# Designing an antibody Fv against a Thermosipho DUF370 protein

The target is a DUF370 domain-containing protein from Thermosipho: MREVVKISNNLFIPRNRIIAILPVSSTVARKLRGMNKVGGKIVNMTFGGESKTILIMDSGHVFVLSKTLEEVDEALWS

The starting Fv, numbered sequentially along each chain: VH: QVQLVQSGAEVKKPGASVKVSCKAFGYTFTRSEMHWVRQAPGQGLEWVGWIIPKNGETRYAQKFQGRVTMTRDTSISTAYMELSRLRSDDTAVYYCARQPGYALIIFDSWGQGTMVTVSS VL: DIQMTQSPSSVSASVGDRVTIACQASQYVLFLVNWYQQRPGKAPQLLIYAAGILQSGVPSRFSGSGSGTDFTLTINSLQPEDFATYYCQQYYSKPLTFGGGTKLEIK

Structure prediction before any mutation:
Amino acid sequence: MREVVKISNNLFIPRNRIIAILPVSSTVARKLRGMNKVGGKIVNMTFGGESKTILIMDSGHVFVLSKTLEEVDEALWS
Amino acid sequence: QVQLVQSGAEVKKPGASVKVSCKAFGYTFTRSEMHWVRQAPGQGLEWVGWIIPKNGETRYAQKFQGRVTMTRDTSISTAYMELSRLRSDDTAVYYCARQPGYALIIFDSWGQGTMVTVSS
Amino acid sequence: DIQMTQSPSSVSASVGDRVTIACQASQYVLFLVNWYQQRPGKAPQLLIYAAGILQSGVPSRFSGSGSGTDFTLTINSLQPEDFATYYCQQYYSKPLTFGGGTKLEIK
Repeated sequence: MREVVKISNNLFIPRNRIIAILPVSSTVARKLRGMNKVGGKIVNMTFGGESKTILIMDSGHVFVLSKTLEEVDEALWS
Repeated sequence: QVQLVQSGAEVKKPGASVKVSCKAFGYTFTRSEMHWVRQAPGQGLEWVGWIIPKNGETRYAQKFQGRVTMTRDTSISTAYMELSRLRSDDTAVYYCARQPGYALIIFDSWGQGTMVTVSS
Repeated sequence: DIQMTQSPSSVSASVGDRVTIACQASQYVLFLVNWYQQRPGKAPQLLIYAAGILQSGVPSRFSGSGSGTDFTLTINSLQPEDFATYYCQQYYSKPLTFGGGTKLEIK
């Protein structure tokens, strides 16, 4: 079953298209900076909030969210 | 404390089936994914497949498609892997491994392993 | 399927040495690589995820690096308890695949 999950008011994602969900850390931030340098597909969905979580898609897109891992997990498993 | 406890060792003849259990403790069984990984004697790790305990959805490595069935019983927090039409090269230790919900694809807890020996 | 190729297959080293283990993916995996340690007779244990993030409780002498196709695990100041086999694993696509393992022997 390939449900669409509401991650935020502006982000609805098919669950089966998510590769990984990671907290923002110094290591992850460094990796993301490298992706921008080579033209990576980083989409800022924080809407002015603090970057807390990244969501990596099978398309190569990486969404940066202001929701915590716990909040995203709740949305995925609710 | 997260713990995965597996059923005991099995000895089977070629052509038989085996069903290995994995009972979960210390976390919400339906808020995670369960993977099965095997290791033949002296060999590396091989992913067999996975199950989502909440809804029973599964995915198997192509090599095992048609011979493996993964199920669960949420009332006793237990996952199962059944492998049919056993061959001698199915001899391995079979591990269950938890993928926590928010990390999706790390195995942060492993069962102790179940040795399955297939011999004629 | 994505193949993960580890090198070397085995290494002997002394306590206090620095050891580096390599892992190469057959295709792009971003930085979605985990490292596991397996002691003889035991289940694997997660050391590192996302190529470089240490799992809770893992000593700081372990580190990981890499992205794309080339990844490394480094153990600084090798300790006797580090005698084990180490596996990389990609999670960019299913089926999930592991490297063939690197057996670390302490001289």

All structures and outcomes here are computed rather than measured, with shifts in binding reflecting how a structure prediction rates each mutant's interface.

1. VH R31I, in CDR-H1, is predicted to be tolerated. The arginine forms a salt bridge with target E74 and rests against target W77, whereas isoleucine keeps only the tryptophan contact. The charge pair therefore looks dispensable, at least while that packing survives. With nothing gained, the starting sequence remains the working design.

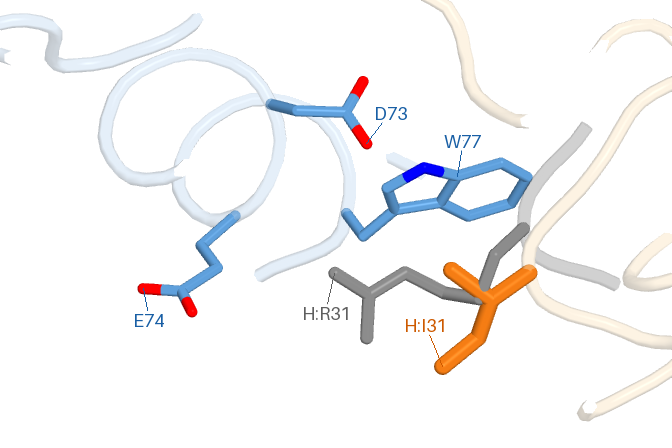
VH R31I near target D73, E74 and W77, with the old side chain in gray, the new one in orange and target residues in blue. Only one of the repeated predictions is pictured each time, with dashes for its possible hydrogen bonds; the discussion ignores those that don't recur across predictions.

2. With VH F107L, in CDR-H3, the modelled interface improves. Neither side chain makes lasting contact with the target, but VH A103, in the same loop, now settles against target A20. The benefit is presumably indirect, with the smaller leucine letting the loop sit differently. This mutant becomes the working design.

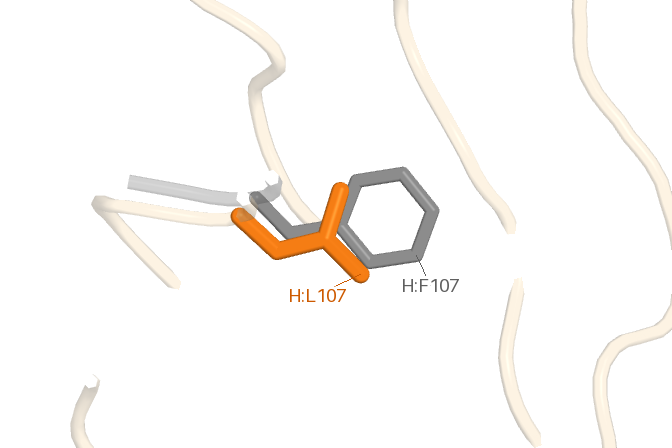
VH F107L, with no target residue close enough to be drawn.

3. VH A103Y, also in CDR-H3, is expected to hurt. Alanine lies against target A20 and shares a backbone-to-backbone hydrogen bond with target I21. Tyrosine keeps both, adds packing with target I18 and I21, and hydrogen-bonds to the backbone of target R15. Elsewhere, however, VH E33 loses contact with target W77. Fitting a large ring where the two backbones meet may cost more than the added contacts return, and alanine stays.

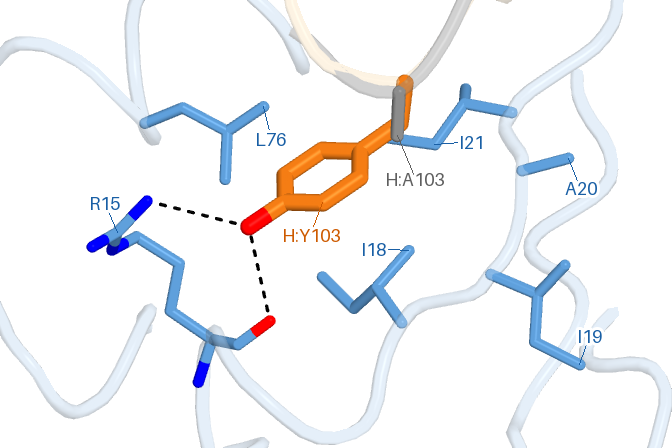
VH A103Y among target R15, I18, I19, A20, I21 and L76.

4. VL F31D, in CDR-L1, is predicted to be severely damaging. Phenylalanine leans on target L22 and K31, a natural setting for a ring, since lysine offers a long hydrocarbon stem as well as a charge. The mutant cannot be placed reliably on the target, so its contacts are uncertain. Loss of nonpolar packing is a plausible cause, and the change is dropped.

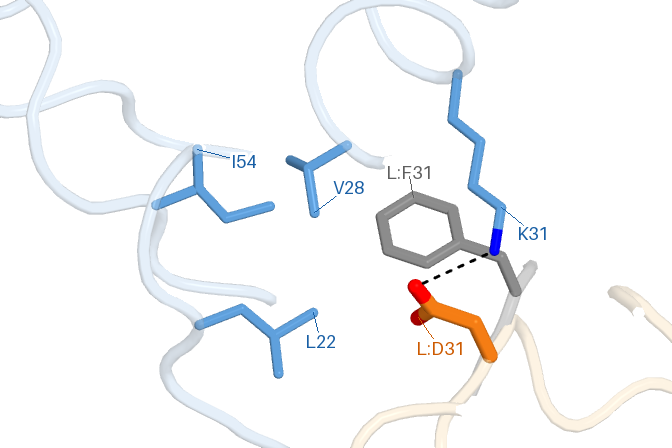
VL F31D with target L22, V28, K31 and I54.

5. With VH S32I, in CDR-H1, the modelled interface deteriorates sharply. Serine and isoleucine both merely graze target W77, and the differences appear elsewhere: VH E33 and VH I52 come away from that tryptophan, and VH Y102 from target L76. A bulkier, branched side chain seems to disturb all three VH loops. The working design keeps serine.

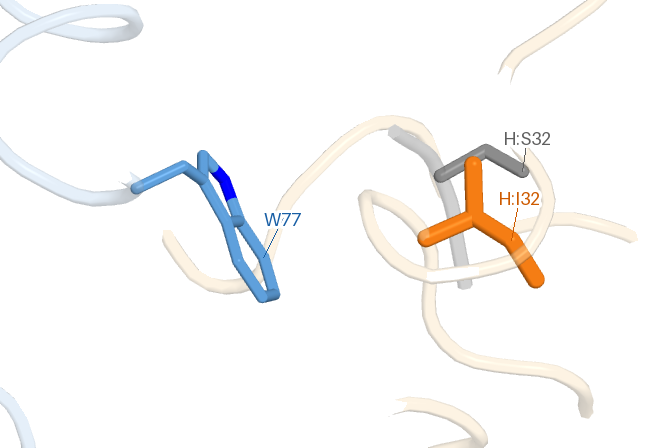
VH S32I beside target W77.

6. VH K54Y, in CDR-H2, is predicted to be advantageous. Lysine lies along target W77 and hydrogen-bonds to its backbone. Tyrosine gives up that bond but packs against both target M1 and W77, while VH E33 loses its own contact with the tryptophan. A flat ring probably suits this methionine and tryptophan surface better than a flexible, charged chain. The change is carried forward alongside VH F107L.

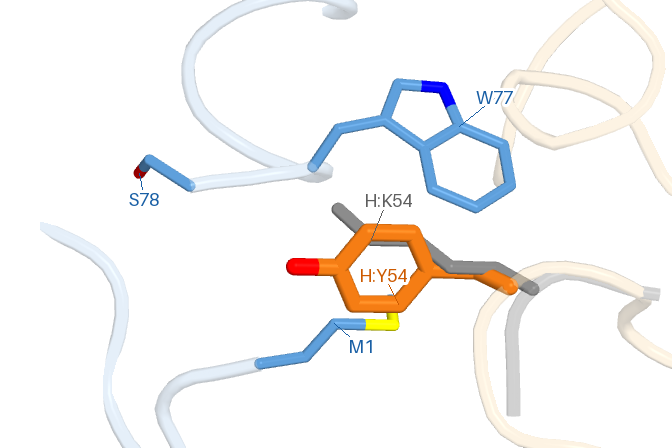
VH K54Y near target M1, W77 and S78.

7. The CDR-H3 mutant VH Y102N is expected to be a much weaker binder. Tyrosine reaches target M1, R15, L76 and W77, while its backbone hydrogen-bonds to target D73. Asparagine retains only the backbone bond. Target A20 also loses VH A103 as a partner and gains VL L32. A short, polar amide apparently cannot fill the space that the ring occupies, so tyrosine is retained.

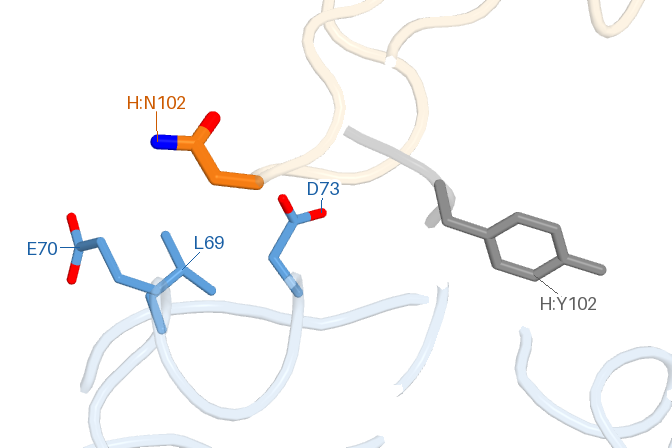
VH Y102N with target L69, E70 and D73, the old binder superimposed on the new pose.

8. VL F31D, now in a working design that includes VH K54Y, underperforms badly in silico. Here phenylalanine contacts target L22, K31 and I54, whereas aspartate only brushes target V28 and K31 and forms no salt bridge with the lysine. VL L30 also separates from target M35, and VL Y49 from target L22. A carboxylate seems to loosen this whole hydrophobic patch, and the change is again discarded.

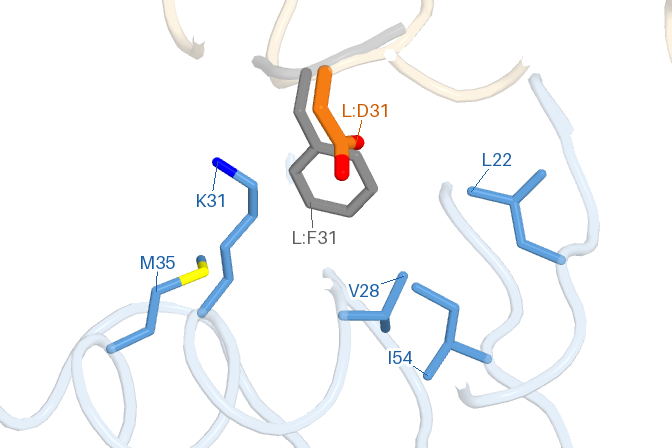
VL F31D among target L22, V28, K31, M35 and I54.

9. VH Y54H leaves the modelled interface about as good as before. Histidine sits against target M1 and W77 just as tyrosine does, which suggests that a smaller, more polar ring can provide the flat face this CDR-H2 site favors. The working design keeps tyrosine.

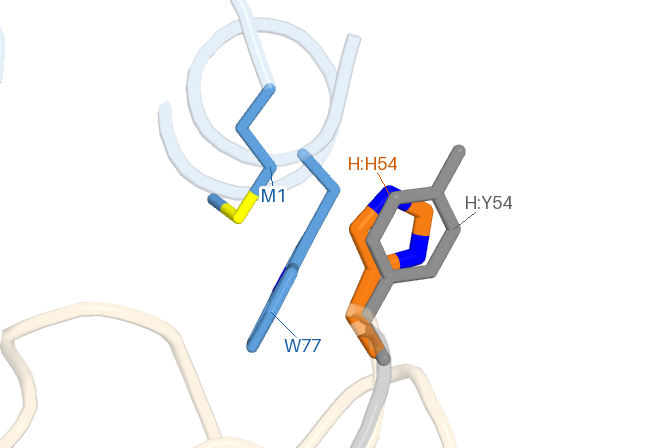
VH Y54H beside target M1 and W77.

10. VH G101V, in CDR-H3, is predicted to be damaging. Glycine skims target D73 and W77, while valine presses against the aspartate. VH E57 gains a salt bridge with target R15, VH Y102 hydrogen-bonds to that arginine's backbone, and VL L32 replaces VL Y91 against target A20. These gains do not account for the outcome, though covering a carboxylate with a nonpolar group may be costly. Glycine stays.

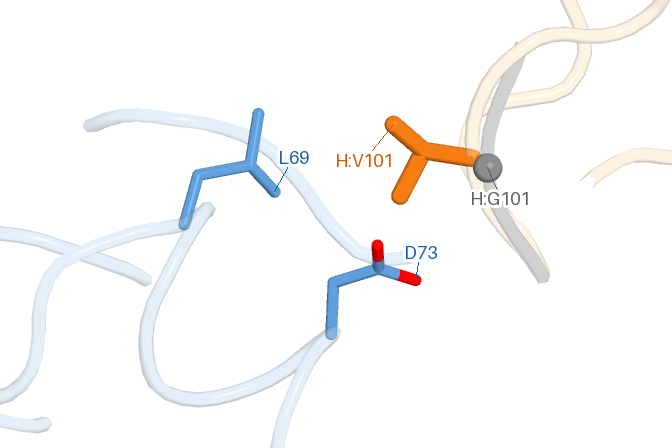
VH G101V near target L69 and D73.

11. VL Y92F, in CDR-L3, is expected to neither help nor hurt. Tyrosine makes only glancing contact with target I19 in the working design, and phenylalanine rests on it more fully. The hydroxyl appears unnecessary beside this aliphatic residue, but removing it brings no clear benefit, and the change is not adopted.

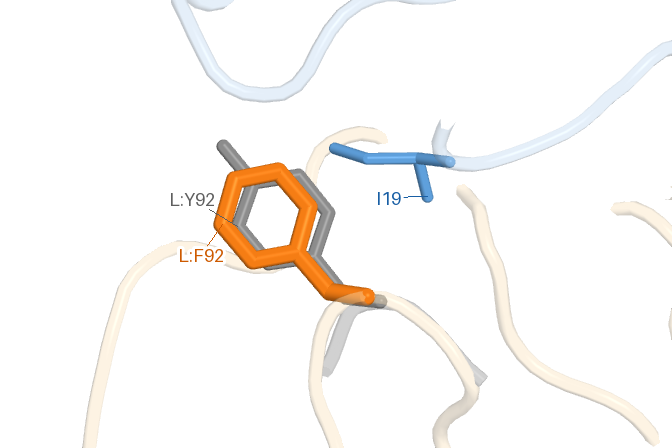
VL Y92F beside target I19.

12. The CDR-H1 mutant VH T30N performs on a par with the working design in silico. Both threonine and asparagine are at the very limit of contact with target W77. Exchanging small polar residues at the rim probably alters little that matters to the target, and threonine remains.

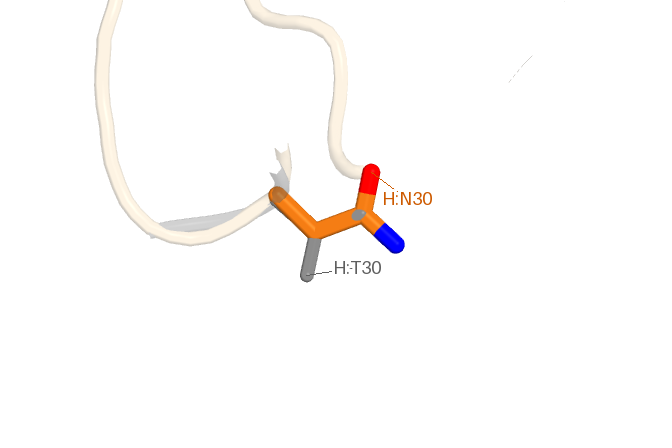
VH T30N, with no target residue within drawing distance.

13. VH Y54F is predicted to be neutral. Phenylalanine preserves the packing with target M1 and W77, and VH R31 picks up a hydrogen bond to the tryptophan's backbone. Since tyrosine, histidine and phenylalanine fare alike, the ring itself is the likely advantage over lysine. The working design is unchanged.

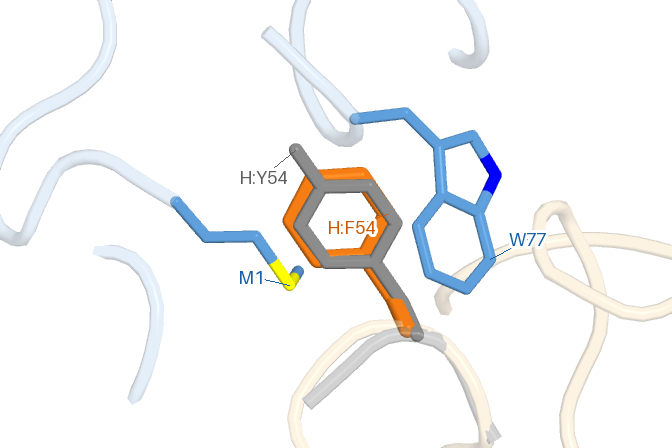
VH Y54F beside target M1 and W77.

14. With VH R31Y, the modelled interface deteriorates greatly. The salt bridge to target E74 disappears and packing with target W77 dwindles to a faint touch, although VL L32 gains contact with target A20. Isoleucine also gives up the salt bridge and is tolerated, so poor contact with the tryptophan is the likelier cause. Arginine is kept.

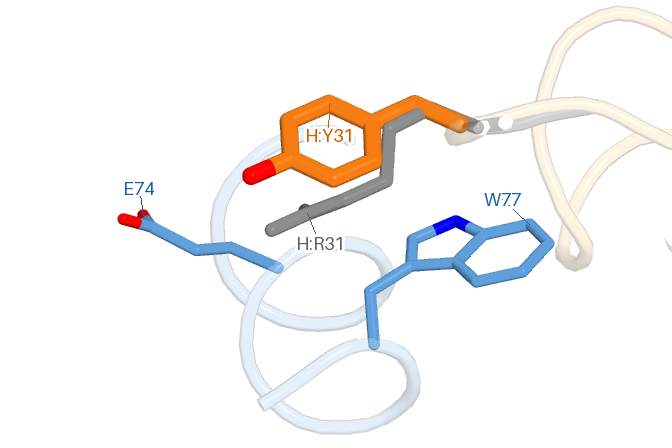
VH R31Y near target E74 and W77.

15. VH S32W is expected to hurt badly. Serine's marginal contact with target W77 gives way to no lasting contact at all. VH I52 leaves target W77, and VH Y102 loses both its packing with target M1 and its backbone hydrogen bond to target D73. New contacts do form: VH R31 makes a salt bridge with target D73, VH L104 meets target L22, and VL F31 meets target I56. As with isoleucine, bulk here seems to displace more valuable interactions, so serine stays.

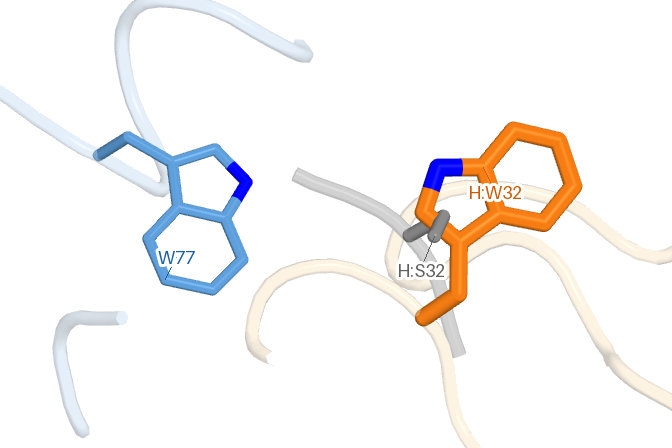
VH S32W beside target W77.

16. VH I105P, in CDR-H3, outperforms the working design in silico. Isoleucine scarcely reaches target I19, whereas proline nestles against target A20 and L22, although VL F31 loses contact with that leucine. The compact, nonpolar ring suits this hydrophobic strand, and its restricted backbone may also steady the loop. The change joins VH K54Y/F107L in the working design.

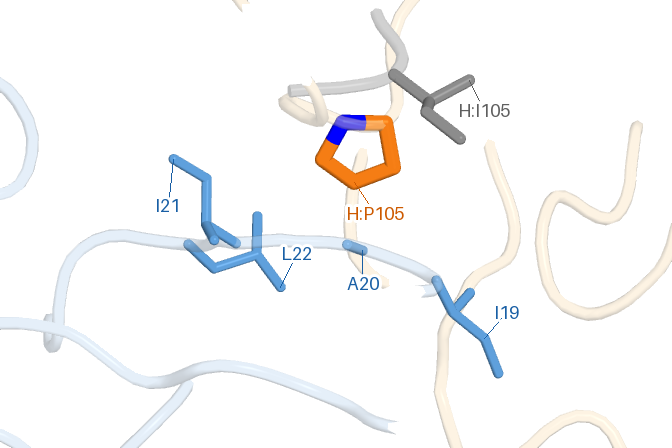
VH I105P alongside target I19, A20, I21 and L22.

17. VH G101R is predicted to be tolerated, without a gain. Where glycine hardly engages the target, arginine lies along target L69 and D73 and forms salt bridges with target E70 and D73. VH E57 and VH Y102 gain polar contacts with target R15, and VH A103 packs against target I21. In exchange, VH Y102 loses its backbone bond to target D73 and VL F31 leaves target I54. Matching the acidic surface may spare arginine the penalty seen with valine, but gains and losses seem to cancel, and glycine remains.

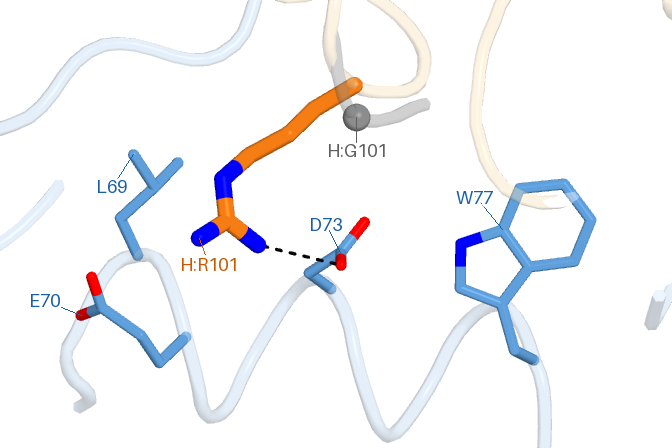
VH G101R near target L69, E70, D73 and W77.

18. The VH A103V mutant is expected to be a far weaker binder. Valine keeps alanine's contact with target A20 and backbone bond with target I21, and adds packing with target I18 and I21. VH Y54 gains a hydrogen bond to the backbone of target M1, but VH I52 parts from target W77 and VH Y102 from target L76. As with tyrosine, extra bulk against the strand may unsettle contacts on the target's C-terminal helix. Alanine is retained.

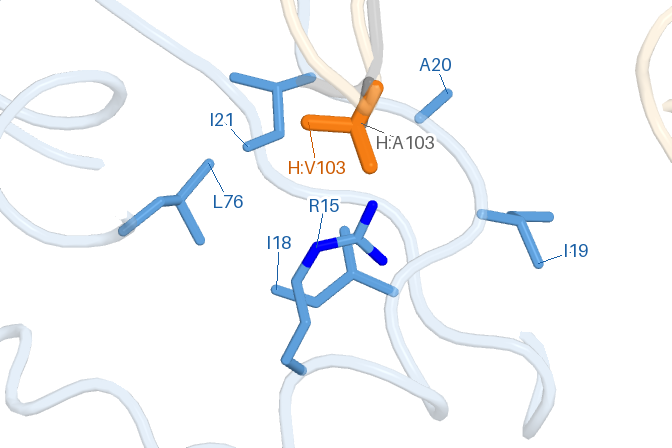
VH A103V among target R15, I18, I19, A20, I21 and L76.

The best design overall carries VH K54Y/I105P/F107L with VL unchanged, has a confidently modelled interface, and is expected to be a much stronger binder than the start: VH: QVQLVQSGAEVKKPGASVKVSCKAFGYTFTRSEMHWVRQAPGQGLEWVGWIIPYNGETRYAQKFQGRVTMTRDTSISTAYMELSRLRSDDTAVYYCARQPGYALPILDSWGQGTMVTVSS VL: DIQMTQSPSSVSASVGDRVTIACQASQYVLFLVNWYQQRPGKAPQLLIYAAGILQSGVPSRFSGSGSGTDFTLTINSLQPEDFATYYCQQYYSKPLTFGGGTKLEIK

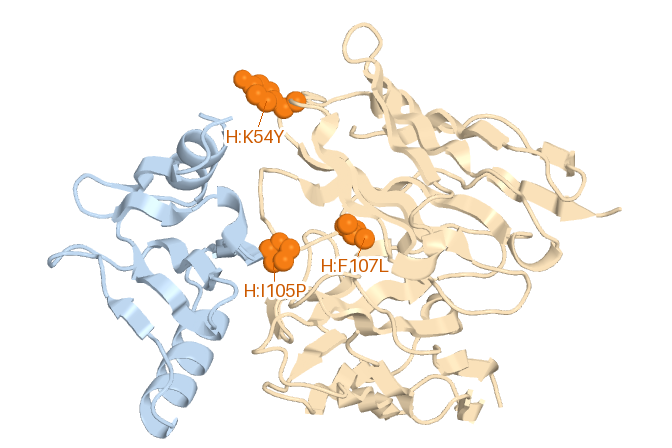
The whole final complex, with the target in pale blue, the binder in pale orange and the side chains of VH K54Y/I105P/F107L as orange spheres.

The predictions favor a binder that covers the target's nonpolar surfaces with closely fitting side chains. Around target M1, L76 and W77, that means the large ring of VH Y102 and another ring at VH 54, where tyrosine, phenylalanine and histidine serve equally, supported by VH I52. VH 31 appears to need a side chain that packs against target W77, as arginine and isoleucine do and tyrosine does not.

Along the strand from target I19 to L22, the predictions favor compact residues: alanine at VH 103, pairing backbones with target I21, and proline at VH 105, with leucine at VH 107 apparently helping indirectly. Either tyrosine or phenylalanine suits VL 92. Toward target K31, M35, I54 and I56, they favor keeping the ring of VL F31, flanked in the model by VL L30 and L32.

The changes predicted to hurt put short polar or acidic residues in place of the rings at VH 102 and VL 31, bulk at VH 32 or VH 103, tyrosine at VH 31, or valine at VH 101. Added contacts, even salt bridges, do not by themselves promise a better modelled interface, particularly when packing around target L76 and W77 is lost in return.